# An antibody Fv against a DUF7344 protein

The starting design is an antibody Fv set against the helices and adjoining loops of a DUF7344 domain-containing protein from Natrialbaceae.

Target sequence: MSDATGELDTVLELCRVEHRRIVLAILLKDRRALTLNDLTKEIVRHNHRMSITDVPSETVSRIHLSVVHQHVPKLADAKVITYDRERQLVEPTDRLDGLESSLSTIIGLDSDLDILDTG

Starting design: VH: QVQLQESGPGLVKPSETLSLTCTVSGGSISSDHWSWIRQPPGKGLEWIGYIDKSGSTYYNPSLKSRVTISVDTAKNQFSLNLNSVTAADTAVYYCARLKRFTLAGGPNSFIADVWGQGTPVTVSS VL: DIVMTQSPLSLPVTPGEPASMSCRSSQSLLLANSIHLLDWYLQKPGQSPQLLIYLGLILKSGVSDRFSGSGSGTNFTLKISRVEAEDVGVYYCMQGLQDPLTFGPGTKVDIK

Computed backbone of the complex, before any changes:
Amino acid sequence: MSDATGELDTVLELCRVEHRRIVLAILLKDRRALTLNDLTKEIVRHNHRMSITDVPSETVSRIHLSVVHQHVPKLADAKVITYDRERQLVEPTDRLDGLESSLSTIIGLDSDLDILDTG
Amino acid sequence: QVQLQESGPGLVKPSETLSLTCTVSGGSISSDHWSWIRQPPGKGLEWIGYIDKSGSTYYNPSLKSRVTISVDTAKNQFSLNLNSVTAADTAVYYCARLKRFTLAGGPNSFIADVWGQGTPVTVSS
Amino acid sequence: DIVMTQSPLSLPVTPGEPASMSCRSSQSLLLANSIHLLDWYLQKPGQSPQLLIYLGLILKSGVSDRFSGSGSGTNFTLKISRVEAEDVGVYYCMQGLQDPLTFGPGTKVDIK
């Protein structure tokens, strides 16, 4: 009972912002360790819908900084990832797997997020 | 990407039936719930009703006696019929997709995530 | 029917400054576990409504993070941290908890 309540509170907080939803969706899809650069590239692709070379470098840098300083720390604090600073690798945990149903439901409500199918 | 477009006559005489159609593109009409919403001039939004994936209809009680929503799966369209119209039925009519979700086994929960552009309807002699 | 009210009905704003508006429901919109079935829509002049915020707090993709939603039970707030000219329009809250689905009367945001 208390875990179920804490799970939904965690899911809602993690899903408040689009870029964090994109990171969560990629981790659920790929189920493997990803670099900070991998996460940044995926946000740029989904958010701007254009070649990364056409996105201003200042915008890419701002997204990267938010991944490093906001999103990864938030996800790690929620124990849905582990972060290896030396290797710059983010890895999903068993807790992420346990939240998959709720995360997928909330992420899927935003039909403009097409992480699995870039069509 | 699902897109919605309303069509139908812009002028309807009092006591007649208002008939509108919403054409769905970029998705299957069988996969979602579909709603009609209207907005009288200078006023707010009023939910008319929806049709769910199974074909069951749910109407605003204020309009229930006069309204029918139906689906034509072959044309990927859904429709609104509103009988016995009066000047009070003058409005912009929108079709919308309702996304339904259930979290923690809760009741029906809906988001109107895609809207048509709206079609103005005037009821006048 | 769940009655939704909004205040203010008219909200003149100055670009660059914050803005805030409220929505209230006649009964709790709490579903379970801090989930509130309250959405916010923006209708820009001449356009159809568009979803901004769902479940009281989640920003739809493409919506600026200048927008935020908060609240619980029967009392909900939408905030804009820095108003821009493109934010003008009417903001509606809607409850998705029970039929009939109902909207608030709207808060019309205009530049002073």
């Amino acid at each position: 009972m208390s875990d179920a309540t804490g799970e939904l509170d965690t899911v809602l907080e993690l899903c408040r912002v689009e870029h964090r939803r994109i990171v969560l969706a990629i981790l659920l899809k790929d189920r493997r360790a990803l670099t900070l650069n991998d996460l940044t590239k995926e946000i740029v692709r989904h958010n701007h819908r254009m070649s990364i070379t056409d996105v201003p470098s200042e915008t890419v840098s701002r997204i990267h900084l938010s991944v490093v300083h906001q999103h990864v720390p938030k996800l790690a604090d929620a124990k849905v990832i582990t972060y290896d600073r030396e290797r710059q690798l983010v890895e999903p945990t068993d807790r992420l797997d346990g939240l998959e149903s709720s995360l997928s439901t909330i992420i899927g409500l935003d039909s403009d997020l097409d992480i699995l199918d870039t069509g | 990407q699902v897109q919605l477009q309303e069509s139908g006559p812009g002028l309807v005489k009092p006591s007649e039936t208002l008939s509108l159609t919403c054409t769905v593109s970029g998705g299957s009409i069988s996969s979602d719930h579909w709603s009609w919403i209207r907005q009288p001039p200078g006023k707010g939004l009023e939910w008319i009703g929806y049709i769910d994936k199974s074909g069951s209809t749910y109407y605003n009680p204020s309009l229930k006696s006069r309204v029918t929503i139906s689906v034509d799966t072959a044309k990927n369209q859904f429709s609104l019929n509103l009988n016995s119209v009066t000047a009070a039925d003058t409005a912009v009519y929108y079709c919308a997709r309702l996304k339904r979700f259930t979290l923690a086994g809760g009741p029906n929960s809906f988001i109107a995530d895609v809207w048509g552009q709206g079609t103005p309807v005037t009821v006048s002699s | 029917d769940i009655v939704m009210t909004q205040s203010p009905l008219s909200l003149p704003v100055t670009p660059g400054e914050p803005a805030s508006m409220s929505c209230r429901s006649s009964q709790s919109l709490l579903l379970a576990n801090s989930i509130h079935l309250l959405d916010w829509y923006l209708q820009k002049p001449g356009q159809s409504p568009q979803l901004l915020i769902y479940l009281g707090l989640i920003l739809k993709s493409g919506v600026s993070d200048r927008f935020s939603g908060s609240g619980s039970g029967t009392n909900f707030t939408l905030k804009i941290s820095r108003v821009e000219a493109e934010d003008v329009g009417v903001y509606y809250c809607m409850q998705g908890l029970q039929d009939p689905l109902t909207f608030g009367p709207g808060t019309k945001v205009d530049i002073k």

Each chain is numbered sequentially, not by an antibody scheme. Binder residues are marked heavy or light, and unmarked residues belong to the target. All structures and outcomes here are computed predictions, untested by experiment.

CDR-H3 lies against target Thr105, Ile106 and Leu109, with heavy Arg97 hydrogen-bonded to Ser111. CDR-L1 meets the helix bearing Thr5, Leu8, Asp9 and Leu12. CDR-L2 runs past Cys15, Arg16 and Glu18 and reaches the acidic loop at Asp110 and Asp112. Each step alters the parent, meaning the best design so far.

## The hydrophobic face and its borders

Step 1 makes light Y54H and L55W. Light Tyr54 packs against Leu109 and hydrogen-bonds to the Ile106 backbone, while light Leu55 only grazes Leu12 and Ile106. The variant is predicted to bind the target worse, and the parent stays. The tryptophan packs on Leu12 and Leu109, and light Ser61 gains a hydrogen bond to Glu18, but the histidine loses the backbone bond and scarcely reaches Leu109. The added contacts may not repay the loss of the longer tyrosine.

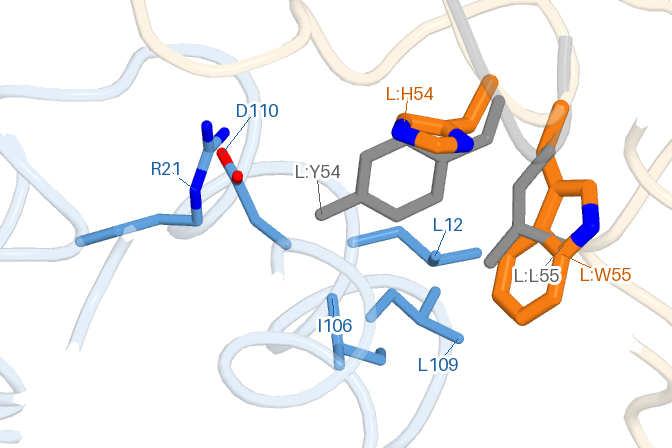
Light Y54H and L55W near target Leu12, Ile106 and Leu109, with old side chains gray, new ones orange and target residues blue. In every panel, a dashed line is a polar contact in that particular model; only those that persist from model to model count as bonds in the text.

Step 2 combines heavy F101Q and L103E with light Y54K. Heavy Phe101 and light Tyr54 both cover Leu109, and heavy Leu103 rests on Thr105 and Ile106. If the binder takes on these substitutions, its engagement is expected to be severely impaired. No reliable pose emerges, plausibly because polar and charged groups now face a largely nonpolar surface.

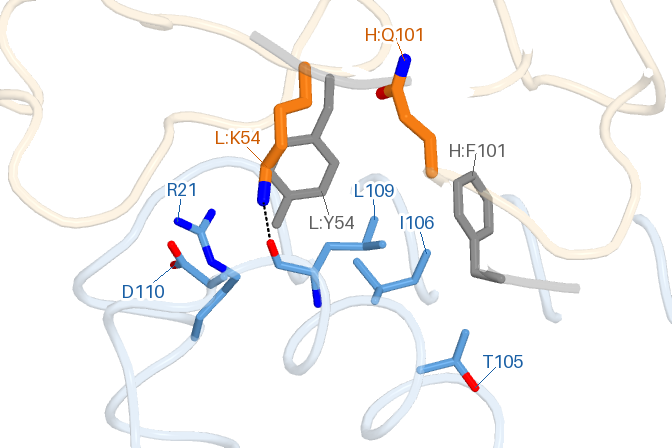
Light Y54K and heavy F101Q near target Thr105, Ile106 and Leu109.

Step 3 introduces heavy A104S with light I35K and K60W. Heavy Ala104 brushes Leu8, light Ile35 packs on Leu8 and Leu12, and light Lys60 forms salt bridges with Asp110 and Asp112. The predicted effect on affinity is strongly detrimental, and the Fv cannot be placed with confidence. Either putting a charge against the leucines or removing one from the aspartates could be responsible.

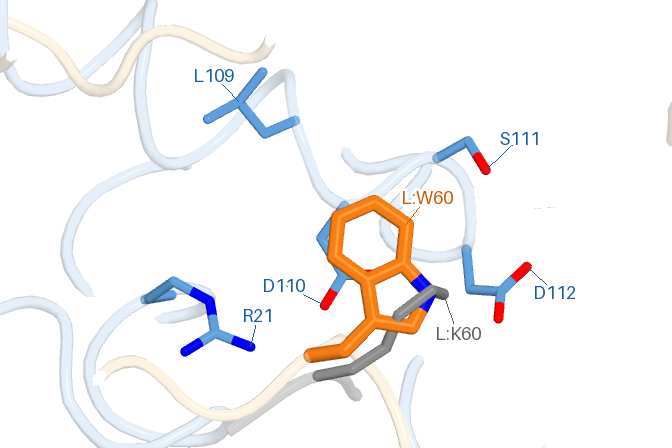
Light K60W, overlaid on the parent's pose, near target Asp110 and Asp112.

Step 4 makes heavy K99A and I111G with light L55P. Heavy Ile111 packs on Leu109. Heavy Lys99 lightly touches Gly108 and Leu109, as light Leu55 does Leu12 and Ile106. As for this set, the binder is predicted to end up binding far worse, with no dependable pose. Since the old contacts are modest, loop shape may be the cause: glycine loosens a backbone and proline constrains it.

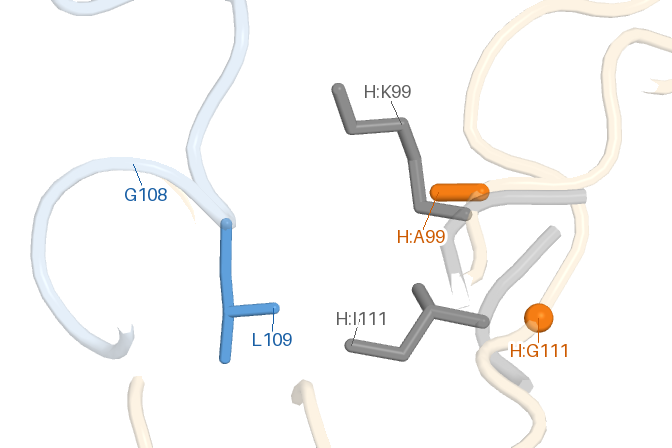
Heavy K99A and I111G beside target Gly108 and Leu109.

## CDR-L2 and the neighboring CDR-H3 contacts

Step 5 pairs heavy F101Q with light L59Y. Heavy Phe101 sits on Leu109, while light Leu59 uses its backbone to hydrogen-bond with Arg16 and Arg21. The pair is predicted to disfavor complex formation, so the starting design remains the parent. The tyrosine keeps both bonds and adds packing on Val17, but the glutamine hardly meets Leu109. Light Tyr54 also loses its bond to Ile106, and light Ile58 its contact with Cys15. Poorer coverage of the hydrophobic face is a reasonable explanation.

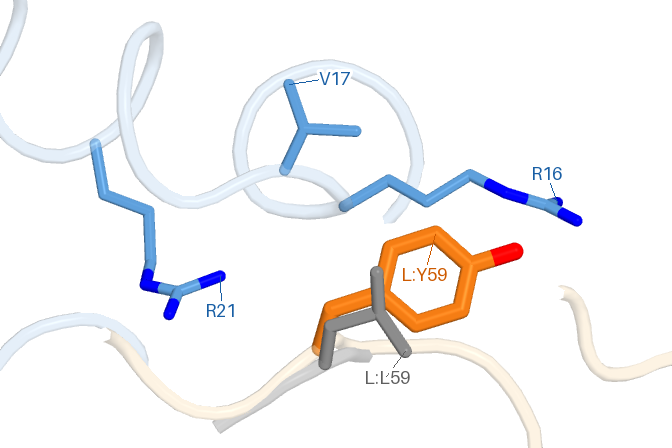
Light L59Y beside target Arg16, Val17 and Arg21.

Step 6 makes light I58W and S61H. Light Ile58 packs on Cys15, and light Ser61 lies against Glu18 and bonds to Asp110 through both side chain and backbone. The variant is predicted to bind about equally well and is not carried forward. The tryptophan spreads over Leu12, Cys15, Arg16 and Ile106. The histidine trades the side-chain bond to Asp110 for one to Glu18 and reaches Asp112 and Leu113. Packing is lost elsewhere, on Thr5, Leu8 and Thr105, which may cancel these gains.

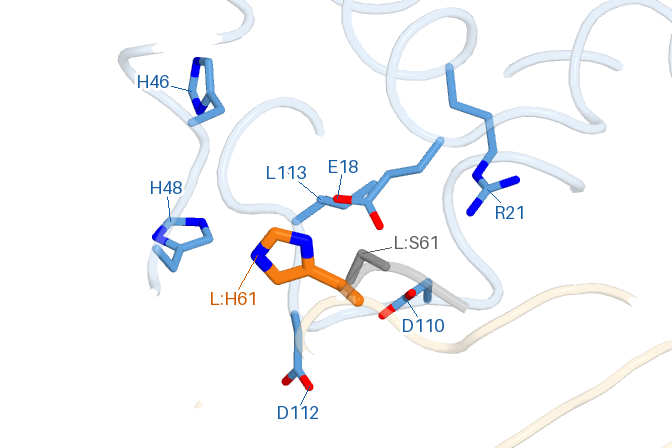
Light S61H among target Glu18, Asp110, Asp112 and Leu113.

Step 7 joins heavy L103F to light I58T and K60I. The original residues contact Thr105 and Ile106, Cys15, and the two loop aspartates, respectively. With these substitutions, engagement is expected to be greatly impaired. The model finds no convincing pose. As in step 3, light Lys60 is gone, which suggests that its charge matters, though neither step isolates it.

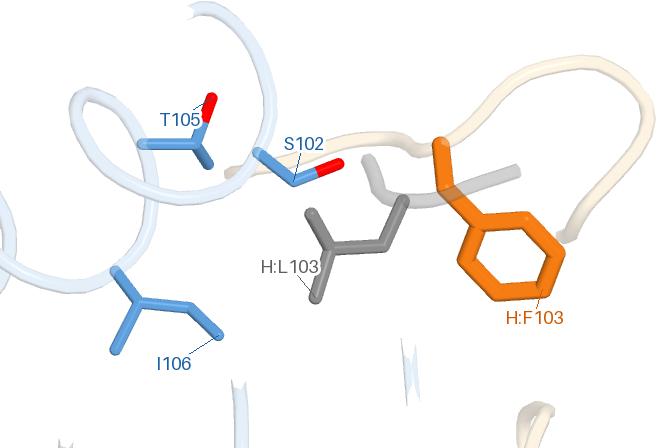
Heavy L103F, overlaid on the parent's pose, near target Ser102, Thr105 and Ile106.

Step 8 makes heavy I111Q and light L57F. Heavy Ile111 touches Leu109, and light Leu57 packs on Leu12 and Arg16. No effect on affinity is expected, and the parent is retained. The glutamine still packs on Leu109, while the phenylalanine keeps only Arg16. Glutamine's methylene groups apparently suffice here, offering a surface that the glycine of step 4 lacks.

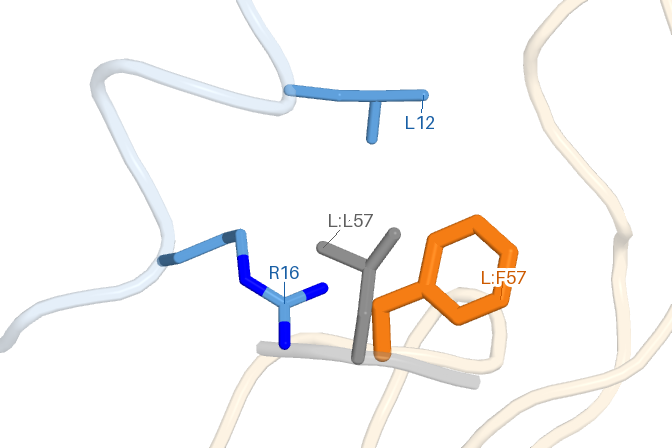
Light L57F beside target Leu12 and Arg16.

Step 9 combines heavy F101I and L103W with light I58R, replacing the residues that pack on Leu109, on Thr105 and Ile106, and on Cys15. The binder is predicted to end up binding much worse, and its position is unresolved. The arginine would lie near Arg16 and Arg21, inviting repulsion, while the reshaped CDR-H3 side chains may fit poorly despite remaining hydrophobic.

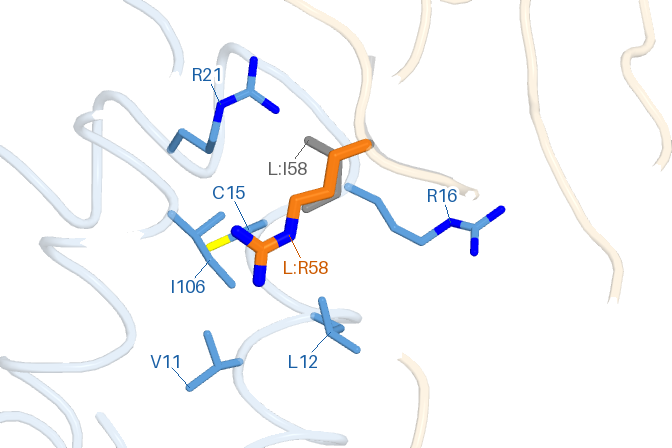
Light I58R, overlaid on the parent's pose, near target Cys15, Arg16 and Arg21.

## The light chain along the Leu12 helix and the acidic loop

Step 10 makes light S34G and L57I. Light Ser34 hydrogen-bonds to Asp9, and light Leu57 lies on Leu12 and Arg16. The pair is predicted to favor complex formation, and the variant becomes the parent. The isoleucine keeps both contacts, whereas the glycine gives up the hydrogen bond and just skims Leu12. Heavy Leu103 gains Ser102, but heavy Ile111, light Asn33 and light Ile35 lose packing on Leu109, Thr5 and Leu12, respectively. The contacts do not explain the gain, and neither substitution can be credited alone.

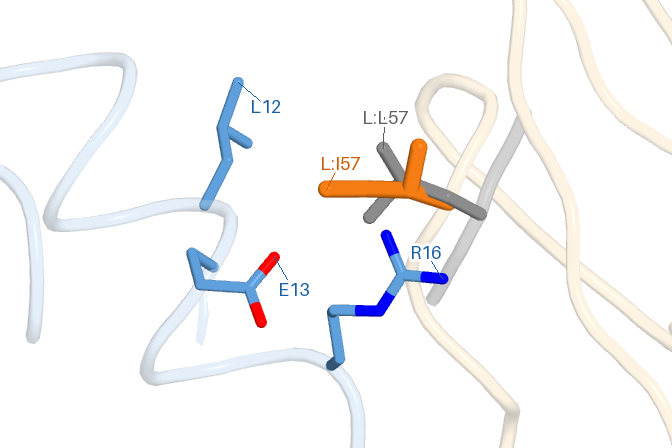
Light L57I beside target Leu12, Glu13 and Arg16.

Step 11 introduces heavy F101Y with light L59D and S61Y. Heavy Phe101 covers Leu109, light Leu59 makes backbone bonds to Arg16 and Arg21, and light Ser61 contacts Glu18 and Asp110. This variant is predicted to bind worse and is set aside. The Leu109 packing and the backbone bonds persist. Light Tyr61 reaches Asp112, Leu113 and the His46 backbone, but lacks serine's side-chain bond to Asp110. The histidine of step 6 lacked it too without a net penalty, so the cause remains unclear.

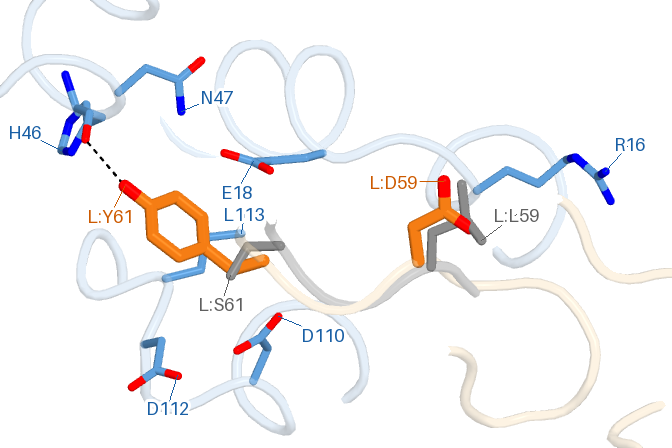
Light S61Y and L59D near target Arg16, Glu18, His46 and Asp110.

Step 12 makes heavy F101Q with light I35Y and L55Y. In this parent, the three original residues pack on Leu109, Leu8 and Leu12, respectively. If the binder takes on this set, its engagement is expected to be badly impaired. No trustworthy pose is found. Two tyrosines may crowd the helix while the glutamine leaves Leu109 poorly covered.

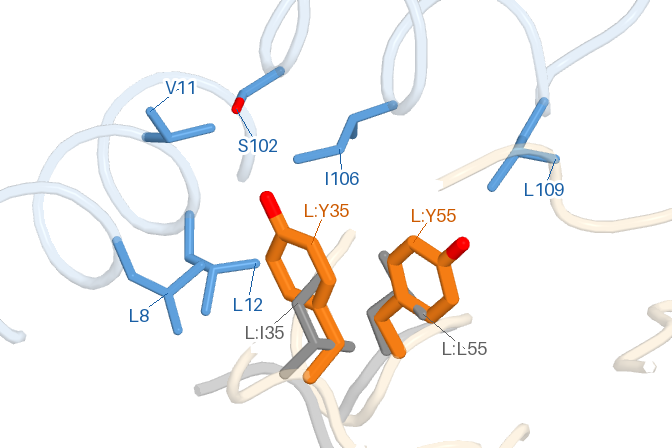
Light I35Y and L55Y near target Leu8, Leu12, Ile106 and Leu109.

## CDR-H3 and the interface rim

Step 13 makes heavy K99R, A104Y and D113T. Heavy Lys99 grazes Gly108 and Leu109, heavy Ala104 has no stable target contact, and heavy Asp113 hydrogen-bonds to Ser111 in this parent. The predicted effect on affinity is beneficial, and this variant becomes the parent. The arginine hydrogen-bonds to the backbones of Gly108 and Leu109. The tyrosine makes no lasting contact, the threonine only brushes Leu109, and heavy Leu103 loses Ile106. Arginine's several donors suit the free carbonyls at a helix end, a plausible source of the gain, although the three substitutions are not tested separately.

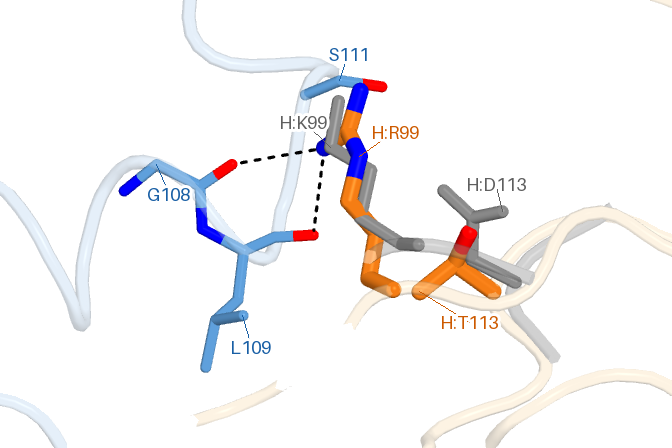
Heavy K99R and D113T near target Gly108, Leu109 and Ser111.

Step 14 combines heavy S56N and G105T with light I35V. Neither heavy residue steadily touches the target, while light Ile35 now packs on both Leu8 and Leu12. The binder is expected to end up binding about as well as before, so the parent stands. The new heavy residues also make no steady contact, and the valine keeps only Leu8. A smaller aliphatic group seems tolerable here.

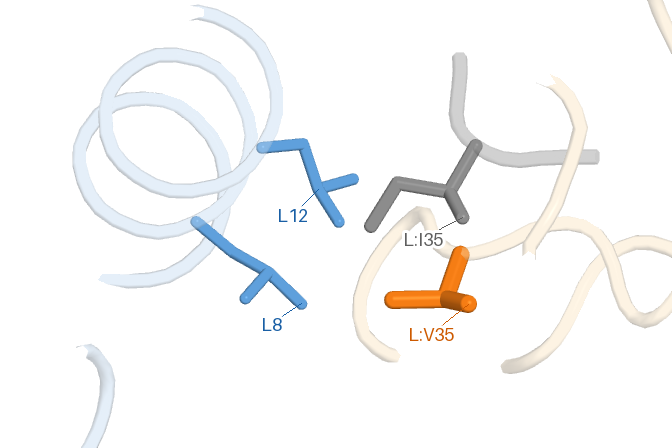
Light I35V beside target Leu8 and Leu12.

## What the target asks of a binder

The best design is the step 13 variant, carrying light S34G and L57I with heavy K99R, A104Y and D113T. It is predicted to bind far better than the starting design, with moderate confidence in the modelled interface.

Final design: VH: QVQLQESGPGLVKPSETLSLTCTVSGGSISSDHWSWIRQPPGKGLEWIGYIDKSGSTYYNPSLKSRVTISVDTAKNQFSLNLNSVTAADTAVYYCARLRRFTLYGGPNSFIATVWGQGTPVTVSS VL: DIVMTQSPLSLPVTPGEPASMSCRSSQSLLLANGIHLLDWYLQKPGQSPQLLIYLGIILKSGVSDRFSGSGSGTNFTLKISRVEAEDVGVYYCMQGLQDPLTFGPGTKVDIK

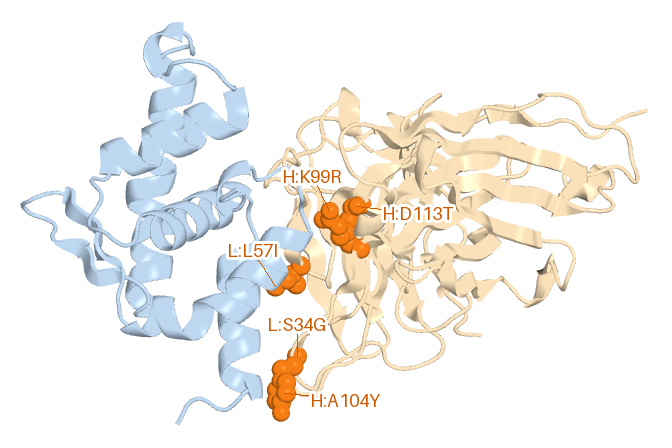
The whole final complex, with the target pale blue, the binder pale orange and side chains that differ from the start as orange spheres.

The predictions favor nonpolar coverage of the face formed by Leu8, Leu12, Cys15, Ile106 and Leu109. Heavy Phe101 and light Tyr54 supply aromatic rings against Leu109. Heavy Leu103 and isoleucines at light 35, 57 and 58 supply aliphatic packing across the helices.

Around that face, they favor heavy Arg99 at the Gly108 and Leu109 backbone, heavy Arg97 at Ser111, and light Lys60 between Asp110 and Asp112. Light 59 and 62 bond through the main chain, and the small light Ser61 hydrogen-bonds to Asp110.

Because substitutions always come in groups, the warnings are inferences. The predictions argue against placing charges on the hydrophobic face, removing light Lys60, replacing heavy Phe101 or light Tyr54, and putting bulky rings or proline at light 55. Larger side chains often add contacts here without improving predicted binding.